# Side-chain swaps in an antibody against a Hymenobacter CBM-cenC domain-containing protein

Target, the CBM-cenC domain-containing protein: MKNFLWVAALIGLAACSSSDEKKVDANTLTSTSFEEIAGWGVDMGTLSRERAHTGVYALKVDNAHDFSLTYDVVVGQVSPRKIKKINVHGWVFLPSTNTNAILGLQVTDPSQDNKAIWGDGIKMDEAVKDYNKWVEVSKDMEMPAELAPTHHLKMYLWRAGAIDPVYADDLSIQVIE

Starting antibody Fv, with heavy and light chains each numbered sequentially: VH: EVQLQQSGPELVQPGASVKISCKTSGYLFPNAIIHWVKQSHGKSLEWIGGIRLDTGETSYKQSFKDKATLTVDKSSSTAYMELNSLTSEDSAVYYCATTKFEYWGQGTLVTVSA VL: DILLTQSPAILSVSPGERVSFSCRASQSVSQKLHWFQQRINGSPRLLIEYIVIKASGIPSRFSGSGSGTDFTLTINSVESEDIADYYCQQTKSSPYTFGSGTKLEIK

Modelled complex:
């Protein structure tokens, strides 16, 4: 059995070890309160307990960490059909007006040495008007026409030169077309 | 909308100093950086340095460390660059730009006459 | 210092054509590669940040791609207003550096 304690969350404990009915629907690529980080990896120092929208943990980027834990999946392993459009949704916390961070998305092609071939994001200096509180953000994004099952879809919180820490929680990616 | 308005053209003699202003208007984050960039005629862009608007902390390209002095006046939302000991090689257009180079001033032409 | 080499120096194309601008870095820039447009007598204008992300207000015909040290700006259908010089820039390491530029001409 794979370690998927993360799963765990849902798995209501796994226990039931069963995979036939999940809490999230088939159009959800990821949905996490960061109490579980399945599909997210690298730089565990960006998983913070300082503040959270729900649960105990959230992503944090700051002067020590330009990029958070990164969601990284092979498209064909998470969707049996071509993805044309996604919705990215989450909650972000900006302590003050001192941030220009980005919730970034990228598609990379491993056959071309992980070349980035597409990107989009939620730019916090455009999307966030209230500070020192959690703010809900959402954006629909068109996937590139050349998206292939072997490509990687990535998402991360990115400091992008912000000086104050920036937090994100309750992040999801939903397939909508 | 953010705008950066620079001071007008300067015609100066070799050995003199010049001080260029960059007045910001519109909303900038308090920790924004103003960068300064040189463009000699027909040549590419060269980063000189940057200054934090809230602290006045500076960084410089090493070749400009003894040439340029960056300062800020918070009360007027104006950044300054002083160029000293001018030579003909300092003749250029000088730009100011914001933290991610997302907004630029209109440029200030400095001409050092022989 | 990280050197950015742009090629070719001049691109000459007809309206509606697809065009690509090349930028090569002397070492990895860790995603911190950006593209600027400068029209004659104008200030630089940010087009693409971080290899692939369009700046606010940039038309959909502009796109970026690349990895490591090899980067491309593409205009998928050139318009007459796109006559300009195009520069790449890295912000991974101080001093920040720009490429030598590529001039786009319309036939």
């Amino acid at each position: 059995m794979k370690n998927f304690l993360w799963v765990a969350a849902l798995i209501g404990l796994a226990a039931c070890s069963s995979s036939d009915e999940k809490k999230v629907d088939a159009n959800t690529l990821t949905s996490t309160s960061f109490e579980e980080i399945a599909g997210w990896g690298v730089d565990m120092g960006t998983l913070s307990r300082e503040r959270a929208h729900t649960g105990v943990y959230a992503l944090k980027v700051d002067n020590a960490h330009d990029f958070s834990l990164t969601y990284d999946v092979v498209v064909g392993q998470v969707s049996p059909r071509k993805i044309k459009k996604i919705n990215v949704h989450g909650w972000v916390f900006l302590p003050s007006t001192n941030t220009n961070a980005i919730l970034g998305l990228q598609v990379t092609d491993p056959s071309q040495d992980n070349k980035a071939i597409w990107g989009d994001g939620i730019k916090m200096d455009e999307a966030v008007k209230d500070y020192n509180k959690w703010v809900e953000v959402s954006k629909d994004m068109e996937m590139p026409a050349e998206l292939a099952p072997t490509h990687h879809l990535k998402m991360y919180l990115w400091r992008a030169g912000a000086i104050d820490p920036v937090y994100a929680d309750d992040l999801s990616i939903q397939v909508i077309e | 909308e953010v705008q950066l308005q620079q001071s007008g053209p300067e015609l100066v003699q070799p050995g003199a100093s010049v001080k260029i202003s960059c007045k910001t208007s519109g909303y900038l984050f308090p920790n924004a950086i103003i960068h300064w960039v040189k463009q000699s005629h027909g040549k590419s862009l060269e980063w000189i340095g940057g200054i934090r608007l809230d602290t006045g902390e500076t960084s410089y390209k090493q070749s400009f460390k003894d040439k340029a002095t960056l300062t800020v006046d918070k009360s007027s939302s104006t950044a300054y660059m002083e160029l000293n000991s001018l030579t003909s090689e300092d003749s250029a257009v000088y730009y100011c730009a914001t933290t991610k180079f997302e907004y630029w001033g209109q440029g200030t032409l400095v001409t050092v006459s022989a | 210092d990280i050197l950015l080499t742009q090629s070719p120096a001049i691109l000459s194309v007809s309206p509606g054509e697809r065009v690509s601008f090349s930028c090569r870095a002397s070492q990895s820039v860790s995603q911190k590669l950006h593209w600027f447009q400068q029209r004659i007598n104008g200030s630089p204008r940010l087009l693409i940040e971080y290899i692939v992300i369009k700046a606010s207000g940039i038309p959909s015909r502009f796109s970026g791609s690349g990895s490591g040290t090899d980067f491309t700006l593409t205009i998928n259908s050139v318009e007459s207003e796109d006559i300009a010089d195009y520069y790449c820039q890295q912000t991974k390491s101080s001093p920040y550096t720009f490429g030598s530029g590529t001039k786009l001409e319309i036939k």

All structures and outcomes here are computer predictions rather than measurements, and real binding may differ.

## 1. Light Y50→D

What is the predicted effect of light Y50→D on binding?

Result: Decline. In the starting sequence, which remains the working design, this CDR-L2 tyrosine rests against W158 on a target strand. With aspartate, the antibody has no reliable modelled placement. A short, charged side chain is probably a poor partner for tryptophan's broad ring.

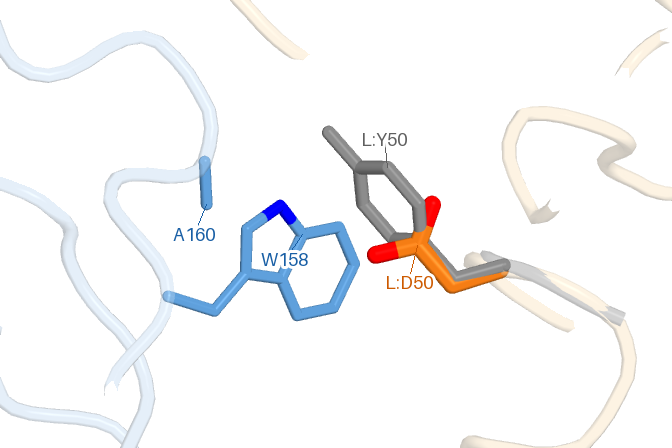
Light Y50→D laid onto the earlier design's pose near target W158 and A160, with the old side chain gray, the new one orange and target residues blue. Only one of the repeated predictions is pictured each time, with dashes for its possible hydrogen bonds; the text goes by what most predictions agree on, which may be fewer bonds.

## 2. Heavy N31→W

Is the heavy N31→W mutant expected to retain less affinity than the working design?

Result: Yes, it retains less, and the swap is dropped. The CDR-H1 asparagine lies against I163 in a target loop. Tryptophan could in principle cover more of that isoleucine, but the mutant's position becomes uncertain, perhaps because the ring is too bulky.

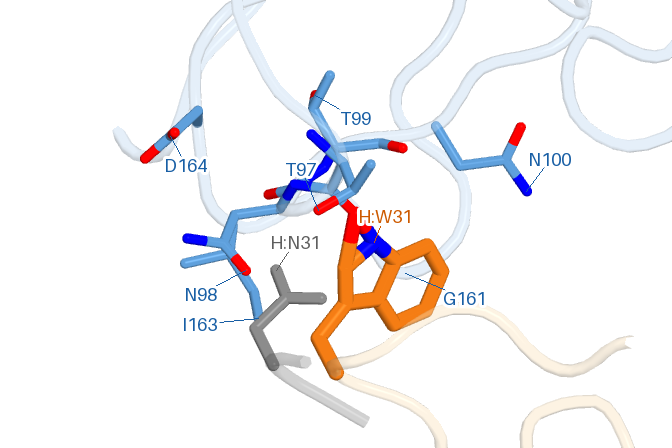
Heavy N31→W with target T97, N98, I163 and D164.

## 3. Heavy N31→Y + light K54→E

Should heavy N31→Y + light K54→E be considered a predicted gain-of-binding mutant?

Result: No, it loses binding and is set aside. Another ring replaces the asparagine beside target I163, while the charge reverses at CDR-L2 position 54, which has a backbone hydrogen bond with target K123. Glutamate might seem suited to a nearby lysine, yet no convincing complex emerges. Either swap could be responsible.

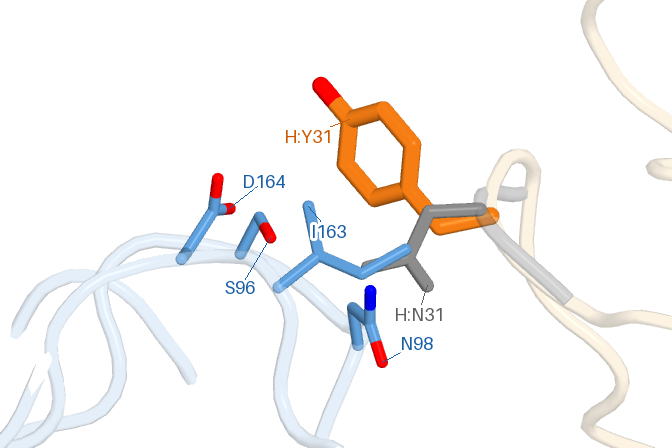
Heavy N31→Y with target S96, N98, I163 and D164.

## 4. Light A55→L

Is modelled binding preserved, improved or reduced after light A55→L?

Result: Reduced, so alanine stays. This CDR-L2 residue only grazes target K123, but its neighbors light K54 and S56 hydrogen-bond with target K123 and E126. Leucine leaves the docking unresolved, possibly because its bulk disturbs that stretch.

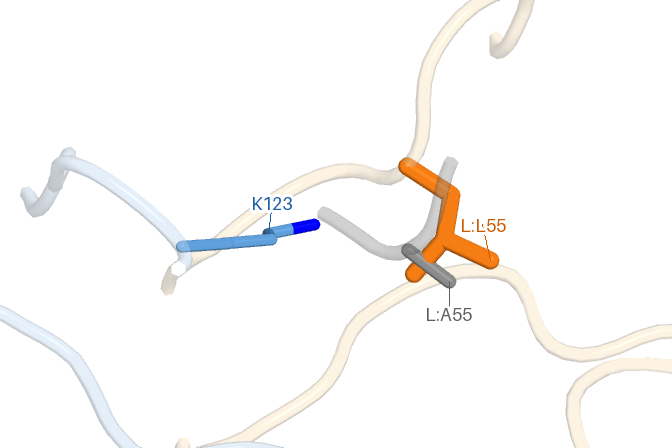
Light A55→L beside target K123.

## 5. Heavy P30→S + light I53→W

True or false: heavy P30→S + light I53→W gives a weaker predicted binder.

Result: True, it is weaker, and neither swap is kept. The CDR-H1 proline sits against target T97 and N98, while the CDR-L2 isoleucine brushes target D120, K123 and W158. Serine is more flexible and tryptophan much larger, but the mutant has no dependable placement to show which matters.

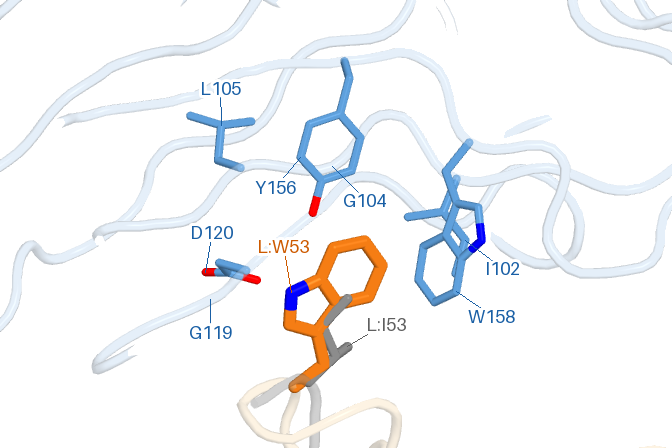
Light I53→W with target I102, D120, Y156 and W158.

## 6. Light Q31→N

What verdict describes the computed binding consequence of light Q31→N?

Result: Decline. The CDR-L1 glutamine hydrogen-bonds to Q106 on a target strand, and without it the model cannot settle on a complex. Asparagine offers the same amide on a chain one carbon shorter, so reach may be the problem. Glutamine stays.

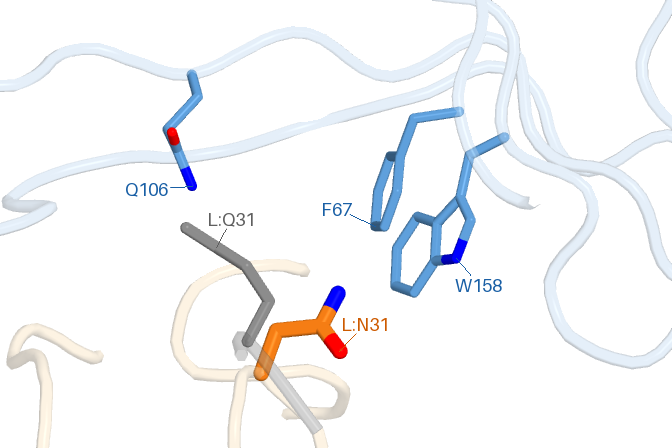
Light Q31→N with target F67, Q106 and W158.

## 7. Heavy Y27→H + heavy K100→L

Does heavy Y27→H + heavy K100→L leave less predicted affinity than the working design has?

Result: Yes, it leaves less, and the pair is dropped. The CDR-H1 tyrosine both touches and hydrogen-bonds to target T97, and the CDR-H3 lysine lies along target N100. Histidine is shorter than tyrosine, and leucine brings only hydrocarbon to a polar loop. Either could explain why the mutant's position is uncertain.

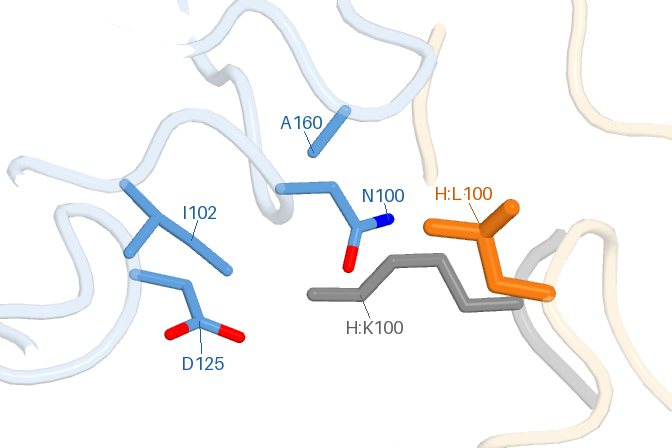
Heavy K100→L with target N100, I102, D125 and A160.

## 8. Light Q31→M + light V52→F

Is light Q31→M + light V52→F expected to gain binding?

Result: No, it loses binding, and both original residues stay. Methionine lacks the amide that bonds to target Q106. The CDR-L2 valine fits against target strand residues A116, W118 and G119, where phenylalanine may be too large. No trustworthy complex is found, and the two effects cannot be separated.

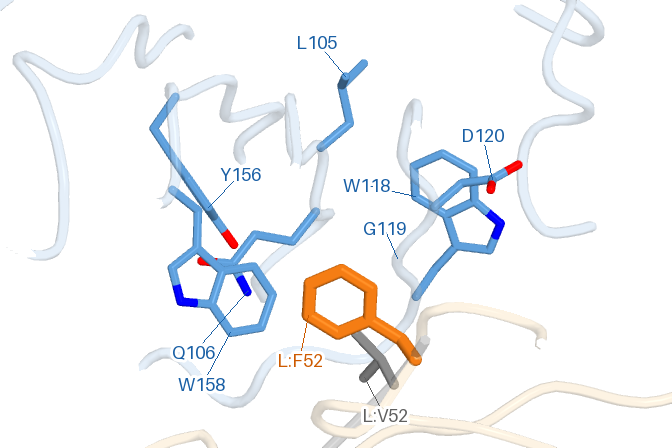
Light V52→F with target Q106, W118, G119 and W158.

## 9. Light I53→V

Does light I53→V preserve, improve or reduce predicted binding?

Result: It reduces it, so isoleucine is retained. Valine has just one carbon fewer, yet the antibody's placement becomes unreliable. The isoleucine's faint contacts with target D120, K123 and W158 do not readily explain this sensitivity.

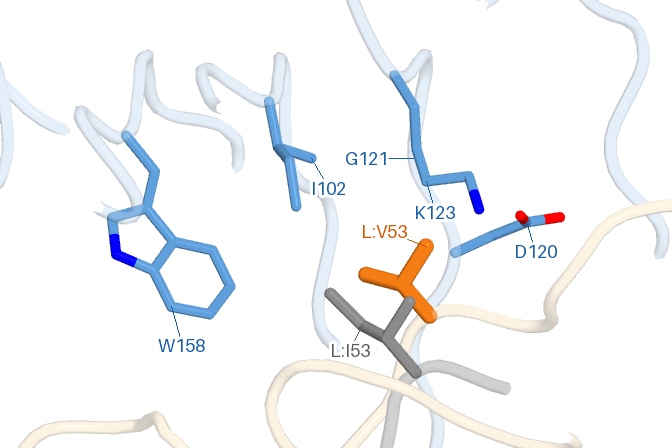
Light I53→V with target D120, K123 and W158.

## 10. Heavy K100→R + light Y50→D

True or false: heavy K100→R + light Y50→D weakens modelled binding.

Result: True, it weakens, and the starting sequence is still the working design. Arginine keeps the positive charge beside target N100, while aspartate again removes the ring against target W158. The docking is unresolved, as with light Y50→D alone, so little can be learned about the arginine.

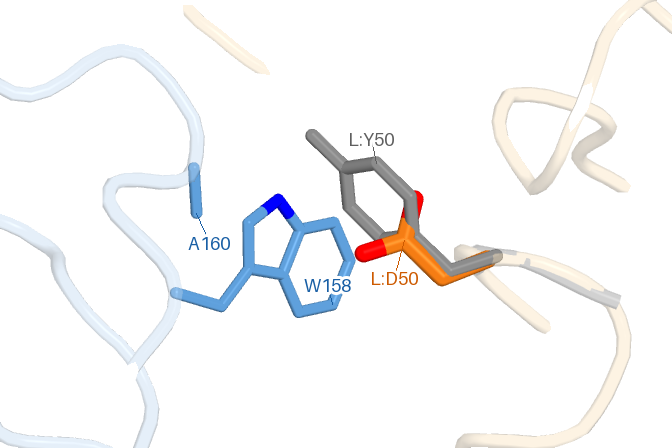
Light Y50→D laid onto the earlier design's pose, with target W158 and A160.

## 11. Heavy P30→R

What is heavy P30→R predicted to do to binding?

Result: Improvement. The gain is large, and this mutant becomes the working design. Where proline touches target T97 and N98, arginine reaches another loop, lying against target I163 and forming a salt bridge with D164. Its long stem and charged tip seem to suit these adjacent nonpolar and acidic residues. Elsewhere, light I53 settles against target W158, and heavy F29 leaves target T97.

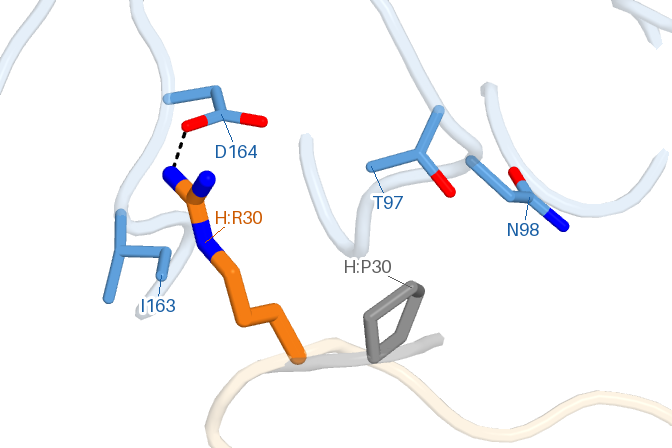
Heavy P30→R with target T97, N98, I163 and D164.

## 12. Light I53→W + light A55→V

Is light I53→W + light A55→V expected to retain less affinity than the working design?

Result: Yes, far less, and the pair is discarded. Light I53 now rests on target W158, while light A55 still only skims target K123. Enlarging both leaves no credible modelled complex. Crowding along CDR-L2 is plausible, though neither swap can be singled out.

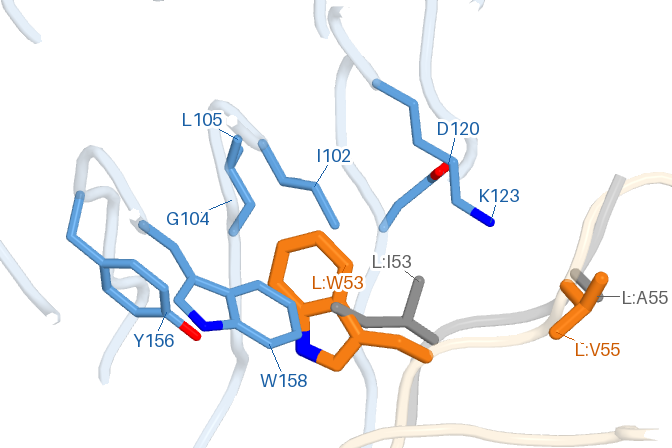
Light I53→W + light A55→V with target D120, K123, Y156 and W158.

## 13. Light Y50→L

Should light Y50→L count as a predicted gain-of-binding mutant?

Result: Yes, it gains a great deal, and it joins heavy P30→R in the working design. Tyrosine lies against target W158 alone, whereas leucine nestles among F67, Y156 and W158. Given the loss with aspartate, this aromatic cluster appears to prefer a compact hydrophobic side chain.

The surroundings shift too. Light framework residue E49 trades its salt bridge with target K123 for contact with W158, light I53 meets target D120, and heavy T99 meets target G161. Heavy F29 loses touch with target T99 and N100.

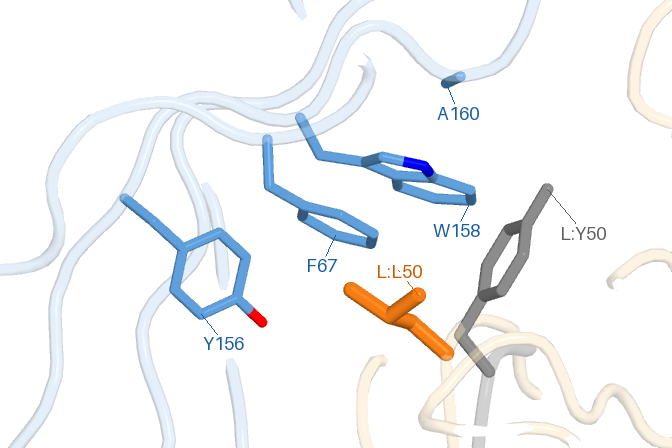
Light Y50→L with target F67, Y156, W158 and A160.

## 14. Heavy L28→H + heavy K100→N

Is computed binding preserved, improved or reduced following heavy L28→H + heavy K100→N?

Result: Reduced, so neither is carried forward. In CDR-H1, histidine makes firmer contact with target T97 than leucine's passing touch. However, the CDR-H3 lysine lies against target N100 and hydrogen-bonds to its backbone, while the shorter asparagine holds no lasting contact. That loss may outweigh the gain, although neither swap is tested alone.

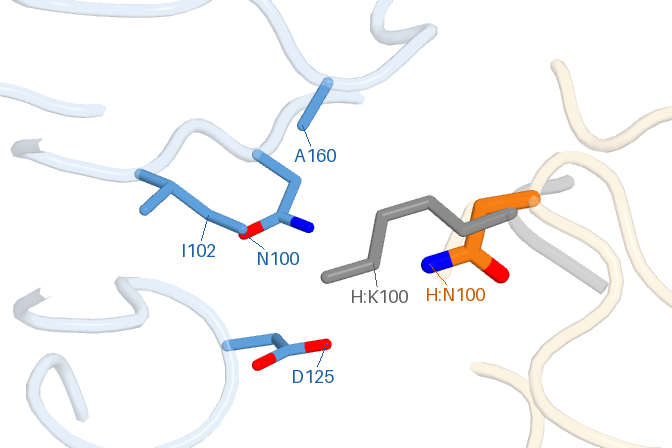
Heavy K100→N with target N100, I102, D125 and A160.

## 15. Heavy L28→I

True or false: heavy L28→I makes the antibody a weaker predicted binder.

Result: False; binding hardly shifts, and the working design keeps leucine. Leucine only brushes target T97, and isoleucine makes no consistent contact. Exchanging these similar nonpolar side chains probably matters little because neither engages the target much.

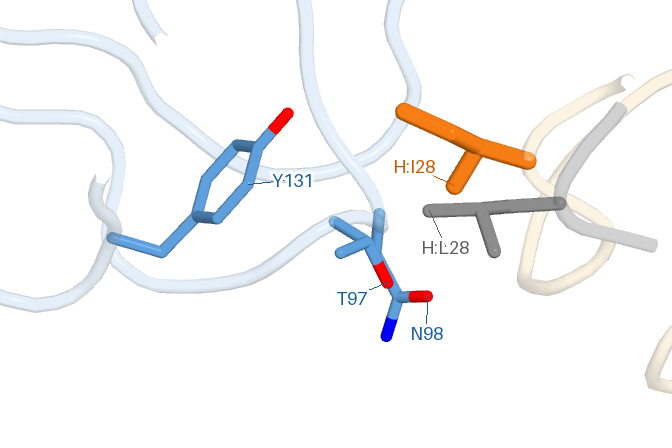
Heavy L28→I with target T97, N98 and Y131.

## 16. Heavy L28→R + heavy F29→R

Which word sums up the predicted binding effect of heavy L28→R + heavy F29→R?

Result: Improvement, and both swaps are kept. Heavy R28 turns a glancing contact with target T97 into a close one and hydrogen-bonds to target Y131. Heavy F29 has by now no stable contact, whereas R29 lies against target N98 and T99. Heavy R30 also gains a backbone hydrogen bond with target N98, while heavy K100 loses its bond to the target N100 backbone. Long side chains with polar tips seem to suit these loops, but the credit belongs to the pair.

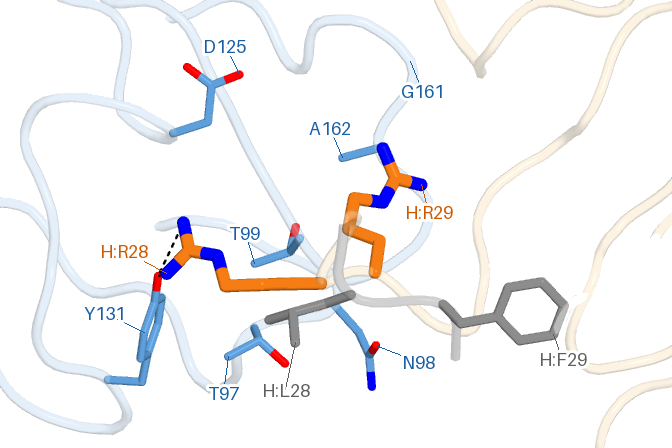
Heavy L28→R + heavy F29→R with target T97, N98, T99 and Y131.

## The final design

The best design carries heavy L28→R + heavy F29→R + heavy P30→R + light Y50→L. It is predicted to bind far better than the start, and its interface is modelled with confidence.

Final sequence: VH: EVQLQQSGPELVQPGASVKISCKTSGYRRRNAIIHWVKQSHGKSLEWIGGIRLDTGETSYKQSFKDKATLTVDKSSSTAYMELNSLTSEDSAVYYCATTKFEYWGQGTLVTVSA VL: DILLTQSPAILSVSPGERVSFSCRASQSVSQKLHWFQQRINGSPRLLIELIVIKASGIPSRFSGSGSGTDFTLTINSVESEDIADYYCQQTKSSPYTFGSGTKLEIK

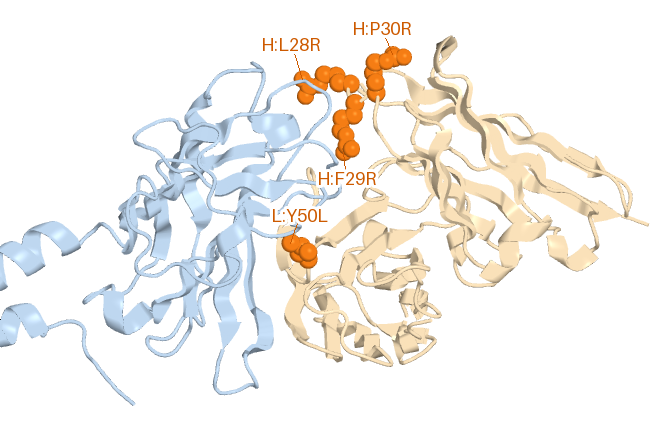
The whole final complex, with the target pale blue, the antibody pale orange and side chains that differ from the start as orange spheres.

## What does this target want from a binder?

On the light chain, the predictions favor a compact hydrophobic residue at position 50, with leucine against target F67, Y156 and W158. Around it, light V52 covers target A116, W118 and G119, and I53 meets target D120. Polar links complete this side: light Q31 to target Q106, K32 to D66, K54 to K123, S56 to E126, and the G66 backbone to that of A116.

On the heavy chain, they favor long, polar side chains at 28 to 30, with arginines facing target T97–T99 and Y131. R30 brings a large predicted gain by itself, although its salt bridge is not evident in the final model, where heavy N31 hydrogen-bonds to target D164 and N98. Heavy R52 meets target I163, and heavy T99 and K100 meet target G161 and A160.

The predictions argue against aspartate at light 50, shortening light Q31 or I53, and bulk at light 55 or heavy 31. Large rings at light 52 or 53 and replacements for heavy K100 also fare poorly, but only ever appear in pairs, so those cautions are less certain.